# Side-chain preferences at a helical face of a Clostridium Coat F domain

A helical surface that mixes alanines and larger hydrophobic residues with acidic ones poses a twofold chemical problem. A binder must fit closely over nonpolar groups of very different sizes, while leaving the neighboring carboxylates either water or a polar partner. The Coat F domain from Clostridium presented such a surface to a 92-residue minibinder, examined here as a ranked series of variants. All structures were computed rather than measured, and every effect on binding is a prediction drawn from them.

Target sequence: MGHKPSAKEELKAALNDVIYAQSLLYEAIDIVEDNDNKQLLQNTLSNVNEALSATKTSTYGFKY

Starting binder sequence: SPIMALKKRLVHLLKITIASLRNVVPVARAVTSKRAKRTLKRILRALLRTLHRIQALVNMIDEATGKETEEEEQVFKNAKEITKATNEVLAD

Backbone model:
Amino acid sequence: MGHKPSAKEELKAALNDVIYAQSLLYEAIDIVEDNDNKQLLQNTLSNVNEALSATKTSTYGFKY
Amino acid sequence: SPIMALKKRLVHLLKITIASLRNVVPVARAVTSKRAKRTLKRILRALLRTLHRIQALVNMIDEATGKETEEEEQVFKNAKEITKATNEVLAD
Repeated sequence: MGHKPSAKEELKAALNDVIYAQSLLYEAIDIVEDNDNKQLLQNTLSNVNEALSATKTSTYGFKY
Repeated sequence: SPIMALKKRLVHLLKITIASLRNVVPVARAVTSKRAKRTLKRILRALLRTLHRIQALVNMIDEATGKETEEEEQVFKNAKEITKATNEVLAD
């Protein structure tokens, strides 16, 4: 019974969640009116873009 | 070691995810627009799922290697704190 997700499957799921967060951040930046809040979301998008790169790199590390 | 290099990258990813949640939580609290609040809650849920998945991966490596660092202990503590704050916003 292989019901427990593998490390590779967990990382792929994390990658998908990061991509989803990225797309939602583009939307949120567009609709949020307050400039300070927009700036926080822009900083978050920068963090999420970095997270996306790191997650992709980590995915390549699961060859074993 | 390839597995320890992977763990280092995953801990870095945890830190980035925590920082992202820390930025979004106050925005989600502040917005009054129903559409904006709904979108921000979806972001919080996605980031929270990311956080828990990567934390689970680090725990898998720690169990496999028997190694845990002081750095990651602090990161796990920070993850617990931001999870609580995030869940409070999501429950609002």

## 1. L10V

The first design shortened L10, on binder helix 1, to valine. The leucine had only grazed target L11. Relative to the starting design, L10V strengthened the predicted association and was carried forward.

The valine made marginal contact with target S58, while binder M60 gained packing against target S6. Such light contacts did not clearly explain the improvement.

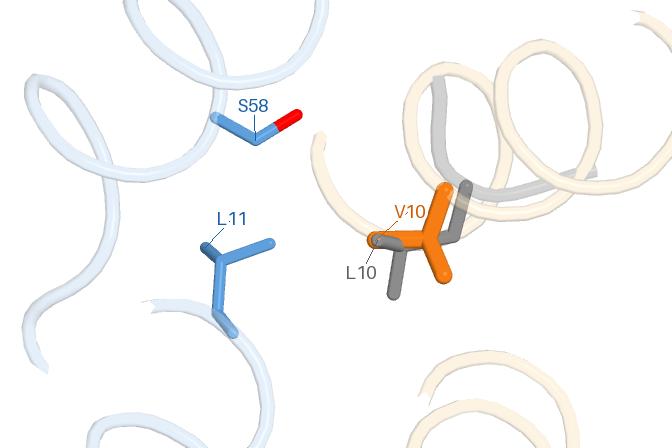
Binder replacement L10V beside target L11 and S58, with the old side chain in gray, the new one in orange and target residues in blue. Dashes in these pictures mark polar contacts in a single prediction; the text goes by what most predictions agree on, which may be fewer bonds.

## 2. R49K

On binder helix 2, lysine replaced R49, which had lain against target D17 and formed a salt bridge with it. The replacement was predicted to make binding far worse, and arginine was retained.

The lysine still touched D17 but formed no salt bridge, and binder L6 lost contact with target S58. Positive charge alone was apparently insufficient: pairing with this carboxylate may require the reach and broad hydrogen-bonding edge of a guanidinium group.

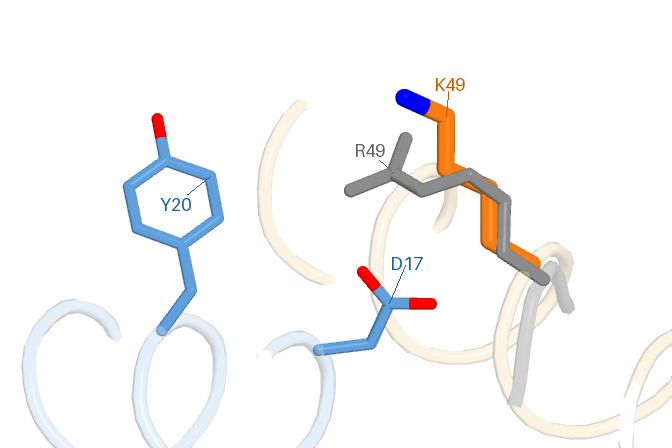
Binder replacement R49K with target D17 and Y20.

## 3. L13Q

Glutamine replaced L13, a helix 1 residue of the binder that had rested on target A51. For this design, the modeled association was strongly disfavored relative to the best design so far, so leucine stayed.

The glutamine contacted target A51, A54 and T55, and hydrogen-bonded to T55 and the A51 backbone. These additions did not account for the loss. Possibly, fitting a long amide side chain here and stripping it of water cost more than its bonds returned.

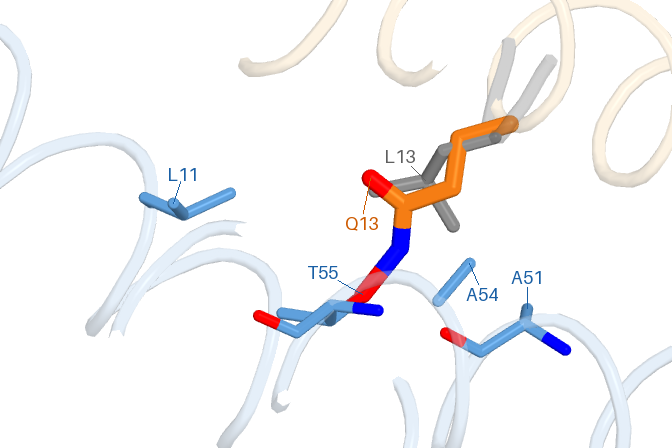
Binder replacement L13Q with target L11, A51, A54 and T55.

## 4. I43M

Binder I43, which had packed from helix 2 against target L24 and L25, became methionine. The replacement appeared to leave predicted affinity much lower and was set aside.

Methionine touched the same leucines. Elsewhere, binder N23 gained a hydrogen bond to target T44, and binder M60 parted from target S6. The contacts offered no clear cause, although branched isoleucine may fit this patch with less loss of conformational freedom than flexible methionine.

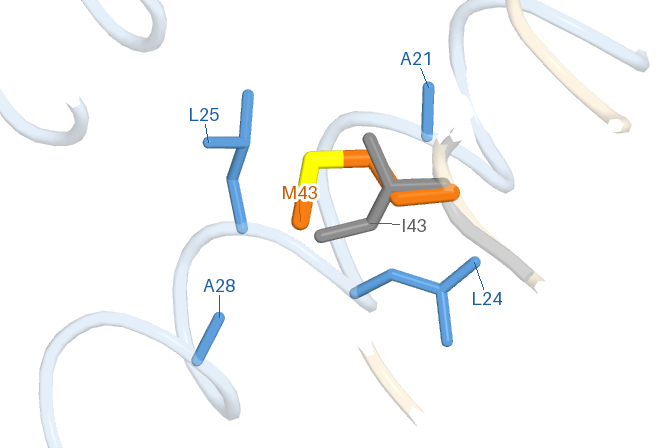
Binder replacement I43M with target A21, L24, L25 and A28.

## 5. R53E

This design reversed the charge of R53 on binder helix 2. The arginine had formed salt bridges with target E10 and D17 while lying across A13 and A14. Compared with the best design so far, R53E greatly weakened the computed association and was not kept.

Glutamate preserved the alanine contacts and hydrogen-bonded to the A14 backbone, but the salt bridges were gone and its carboxylate sat near D17. Repulsion in place of attraction was the likely penalty.

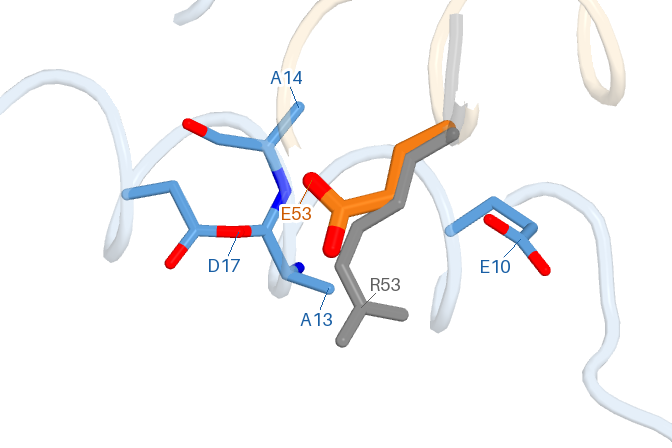
Binder replacement R53E with target E10, A13, A14 and D17.

## 6. R53H

The same binder arginine, spanning target E10 and D17, was next replaced by histidine. This change was predicted to make the binder bind better, and it was carried forward with L10V.

Histidine hydrogen-bonded to target E10 and still covered A13 and A14, while binder A56 came into contact with E10. The salt bridges at this position thus seemed dispensable. A compact polar ring may have allowed a closer fit over the alanines without adding negative charge.

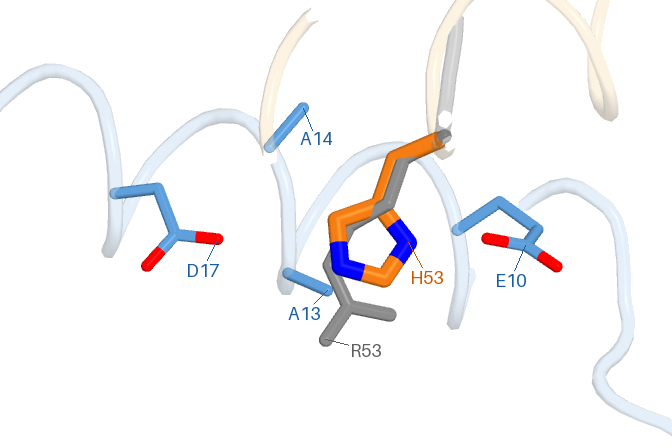
Binder replacement R53H with target E10, A13, A14 and D17.

## 7. A46R

Arginine replaced A46 on binder helix 2, where the methyl group had met target A21. For the binder carrying A46R, predicted association was far less favorable than for the best design so far, and alanine remained.

The arginine touched target D17, Y20 and A21 and formed a salt bridge with D17. Binder R42 gained contact with target L24, but binder I54 lost target A14. The added bulk may have disturbed the seating of the helix, outweighing a new bridge to an aspartate already served by binder R49.

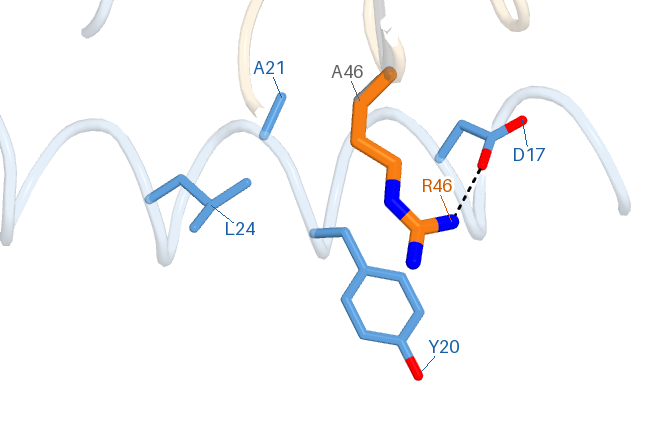
Binder replacement A46R with target D17, Y20, A21 and L24.

## 8. L57V

Farther along binder helix 2, valine replaced L57, which by then touched target A7 and L11. The models suggested that L57V left affinity higher, and it joined L10V and R53H.

Valine kept those contacts and also met target E10. The shorter side chain probably let the helices sit closer while preserving nonpolar packing.

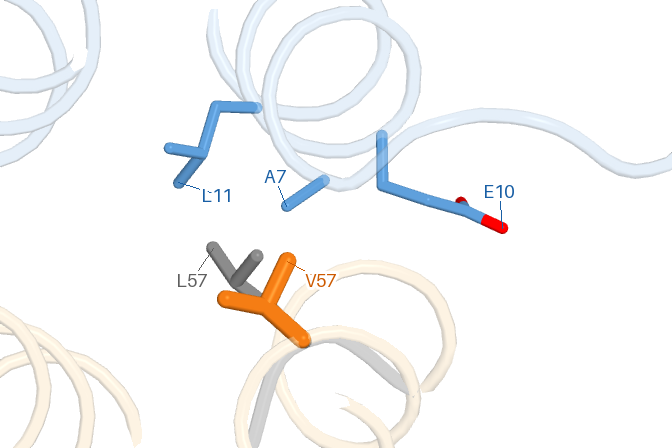
Binder replacement L57V with target A7, E10 and L11.

## 9. I16L

Binder I16, lying against target N47 and E50 from helix 1, was exchanged for its isomer leucine. Relative to the best design so far, I16L did not appreciably alter the predicted association, and isoleucine was kept.

Leucine held the same partners and added target A51. The position appeared to tolerate either branching pattern.

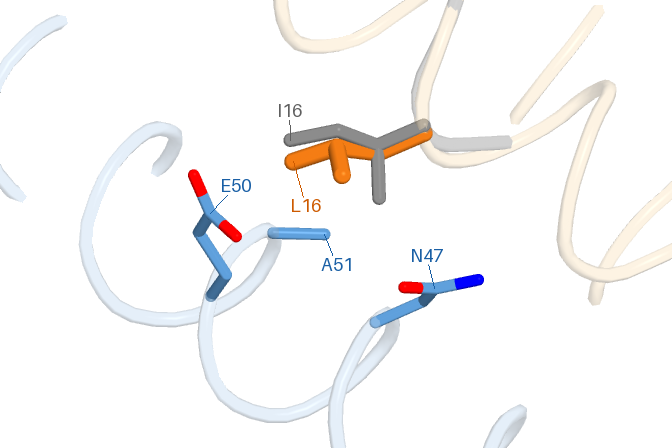
Binder replacement I16L with target N47, E50 and A51.

## 10. V10L and L13T

Two replacements were combined on binder helix 1. V10, which had brushed target L11 and S58, reverted to leucine, and L13, then against target A51 and T55, became threonine. Together they were predicted to improve binding, and both were carried forward.

Binder L10 now packed against target L11, and T13 retained target A51. Binder R9 gained contact with target A54, while binder T50 lost its packing against target V18. A smaller residue at position 13 may have made room for leucine one turn away, but neither replacement could be credited separately.

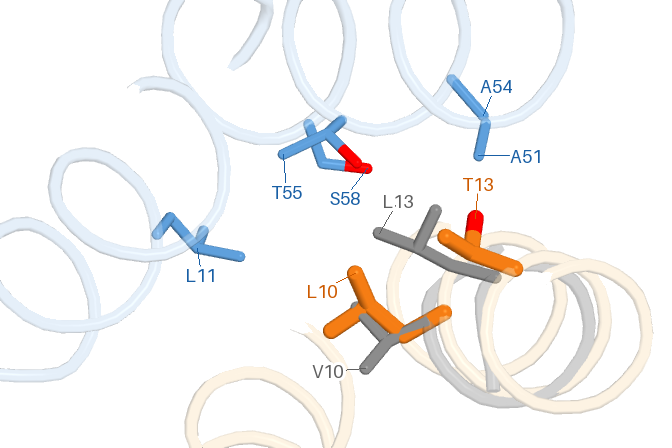
Binder replacements V10L and L13T with target L11, A51, A54, T55 and S58.

## 11. T13I and M60Q

Binder T13, resting on target A51, became isoleucine, while M60 on helix 2, against target S6 and A7, became glutamine. The computed association was on par with that of the best design so far, and neither replacement was retained.

Isoleucine met target A54 and T55. Glutamine touched target A7 and hydrogen-bonded to the backbone at P5 and A7. Binder T50 regained target V18, whereas binder L10 lost target L11. The two replacements may each have been neutral, or their effects may have cancelled.

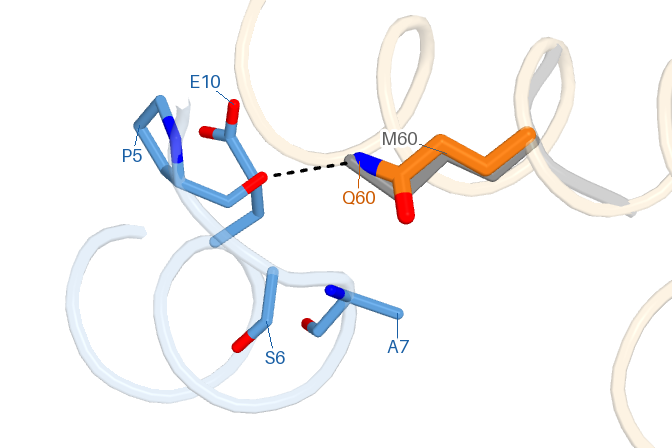
Binder replacement M60Q with target P5, S6, A7 and E10.

## 12. L6A

Near the start of binder helix 1, alanine replaced L6, which had covered target S58 and F62. Predicted affinity seemed to remain about where it was, and leucine stayed.

Alanine touched only F62, and binder L10 no longer packed against target L11. The bulk of leucine probably contributed little at this end of the interface.

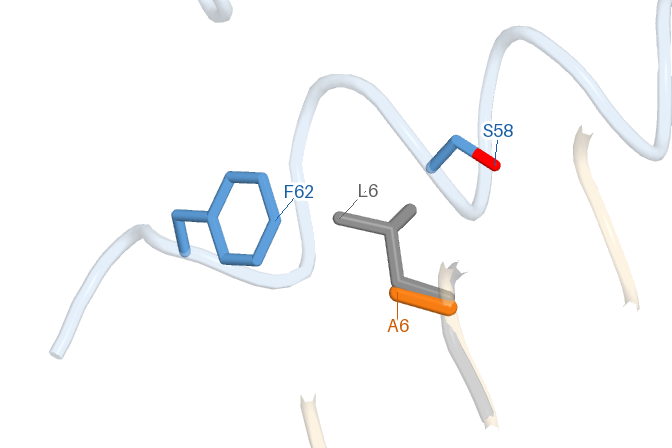
Binder replacement L6A with target S58 and F62.

## 13. H12R

Arginine replaced H12 on binder helix 1, a hydrogen-bonding partner of target E50. Against the best design so far, H12R left the modeled association essentially unchanged and was not adopted.

A salt bridge with E50 took the place of the hydrogen bond. The added attraction may have been offset by the cost of ordering and partly desolvating the arginine.

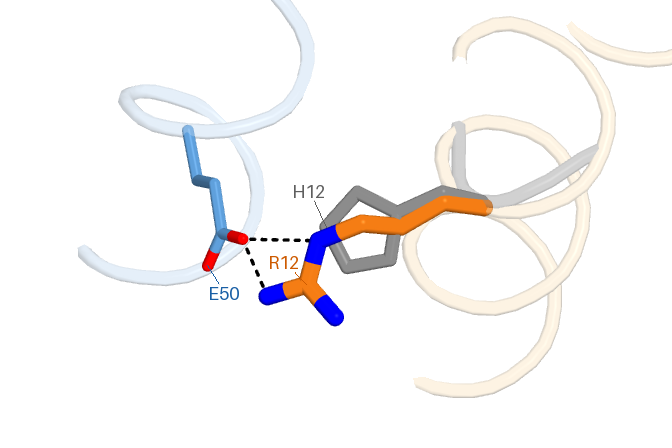
Binder replacement H12R with target E50.

## 14. V27Y and R49S

Tyrosine replaced V27 on binder helix 1, which had nestled among target N37, L40 and L41. Serine simultaneously replaced binder R49, the salt-bridge partner of target D17. The pair was predicted to make binding much worse and was discarded.

Tyrosine contacted target V32, N37 and L41 but not L40, and serine touched D17 with a hydrogen bond in place of the bridge. Binder V24, T39 and L40 lost target T44, L24 and L41, respectively, although binder R42 gained target L24. Crowding by the ring and loss of the ion pair were both plausible causes, which this design could not separate.

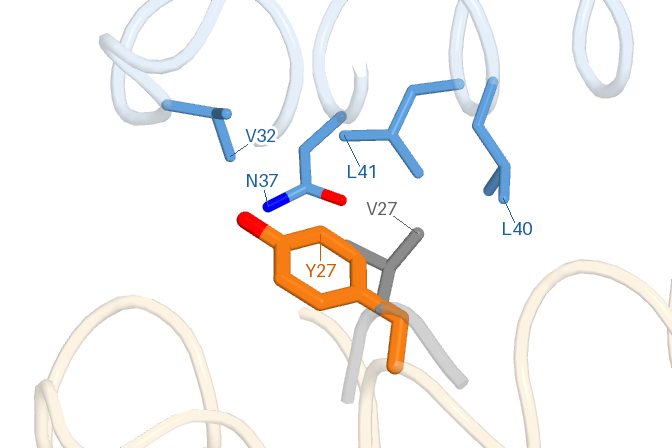
Binder replacement V27Y with target V32, N37, L40 and L41.

## 15. V27Q

Binder V27, in contact with target N37, L40 and L41, was then replaced alone, by glutamine. The predicted association was disfavored relative to the best design so far, and valine was retained.

Glutamine kept these neighbors and hydrogen-bonded to the N37 backbone, and binder R42 again reached target L24. However, binder V24 lost target T44, binder T39 lost target L24, and binder R35 lost its salt bridge with target E27. The recurring packing losses suggested that larger residues at position 27 displaced the surrounding interface.

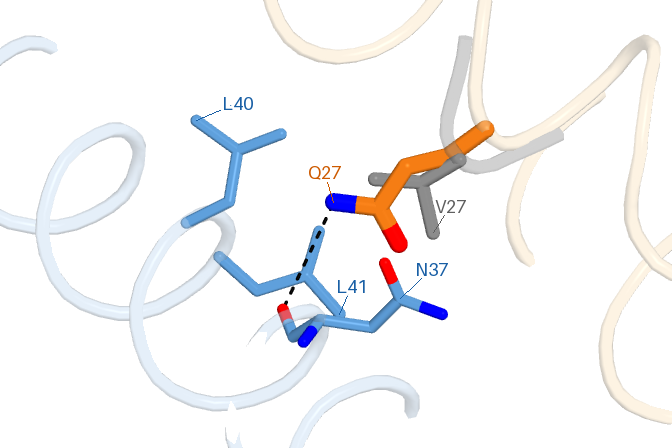
Binder replacement V27Q with target N37, L40 and L41.

## 16. R35Y

On binder helix 2, tyrosine replaced R35, which had formed a salt bridge with target E27 and leaned on I31. R35Y appeared to leave the expected affinity much as it was, and arginine stayed.

Tyrosine hydrogen-bonded to E27 and still met I31, while binder T39 lost target L24. A nonpolar body with a polar tip, which both residues offer, apparently sufficed here.

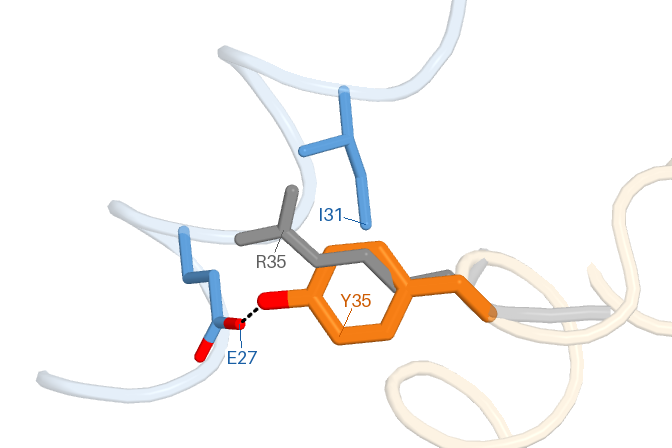
Binder replacement R35Y with target E27 and I31.

## What the predictions favored

The best design overall was design 10, which differed from the start by L13T, R53H and L57V, position 10 having returned to leucine. It was predicted to bind far better than the starting design, and its interface was modeled with confidence.

Final binder sequence: SPIMALKKRLVHTLKITIASLRNVVPVARAVTSKRAKRTLKRILRALLRTLHHIQAVVNMIDEATGKETEEEEQVFKNAKEITKATNEVLAD

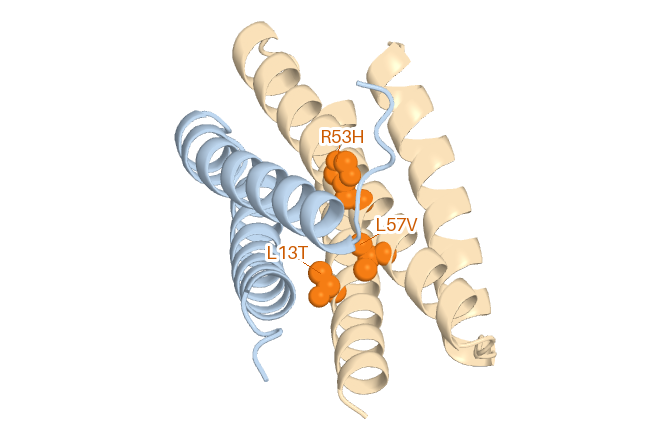
The whole final complex, with the target in pale blue, the binder in pale orange and the side chains that differ from the start as orange spheres.

Two binder helices carried the modeled interface. On helix 2, the predictions favored isoleucine at 43 against target L24 and L25, alanine at 46 opposite target A21, and arginine at 49 paired with target D17. Farther along, they favored compact residues: histidine at 53, hydrogen-bonded to target E10, and valine at 57 against target A7 and L11. On helix 1, they favored a small hydrophobic residue at 27, and threonine at 13 in combination with leucine at 10. Binder positions 6 and 16 accepted other aliphatic residues, and positions 12 and 35 accepted either a hydrogen bond or a salt bridge to their target glutamates.

The predictions argued against negative charge at binder position 53, lysine at 49, methionine at 43, glutamine at 13, and added bulk at 27 or 46. Several of these made new polar contacts and still fared worse in the models, which on the whole favored side chains sized to let the helices lie close against the target.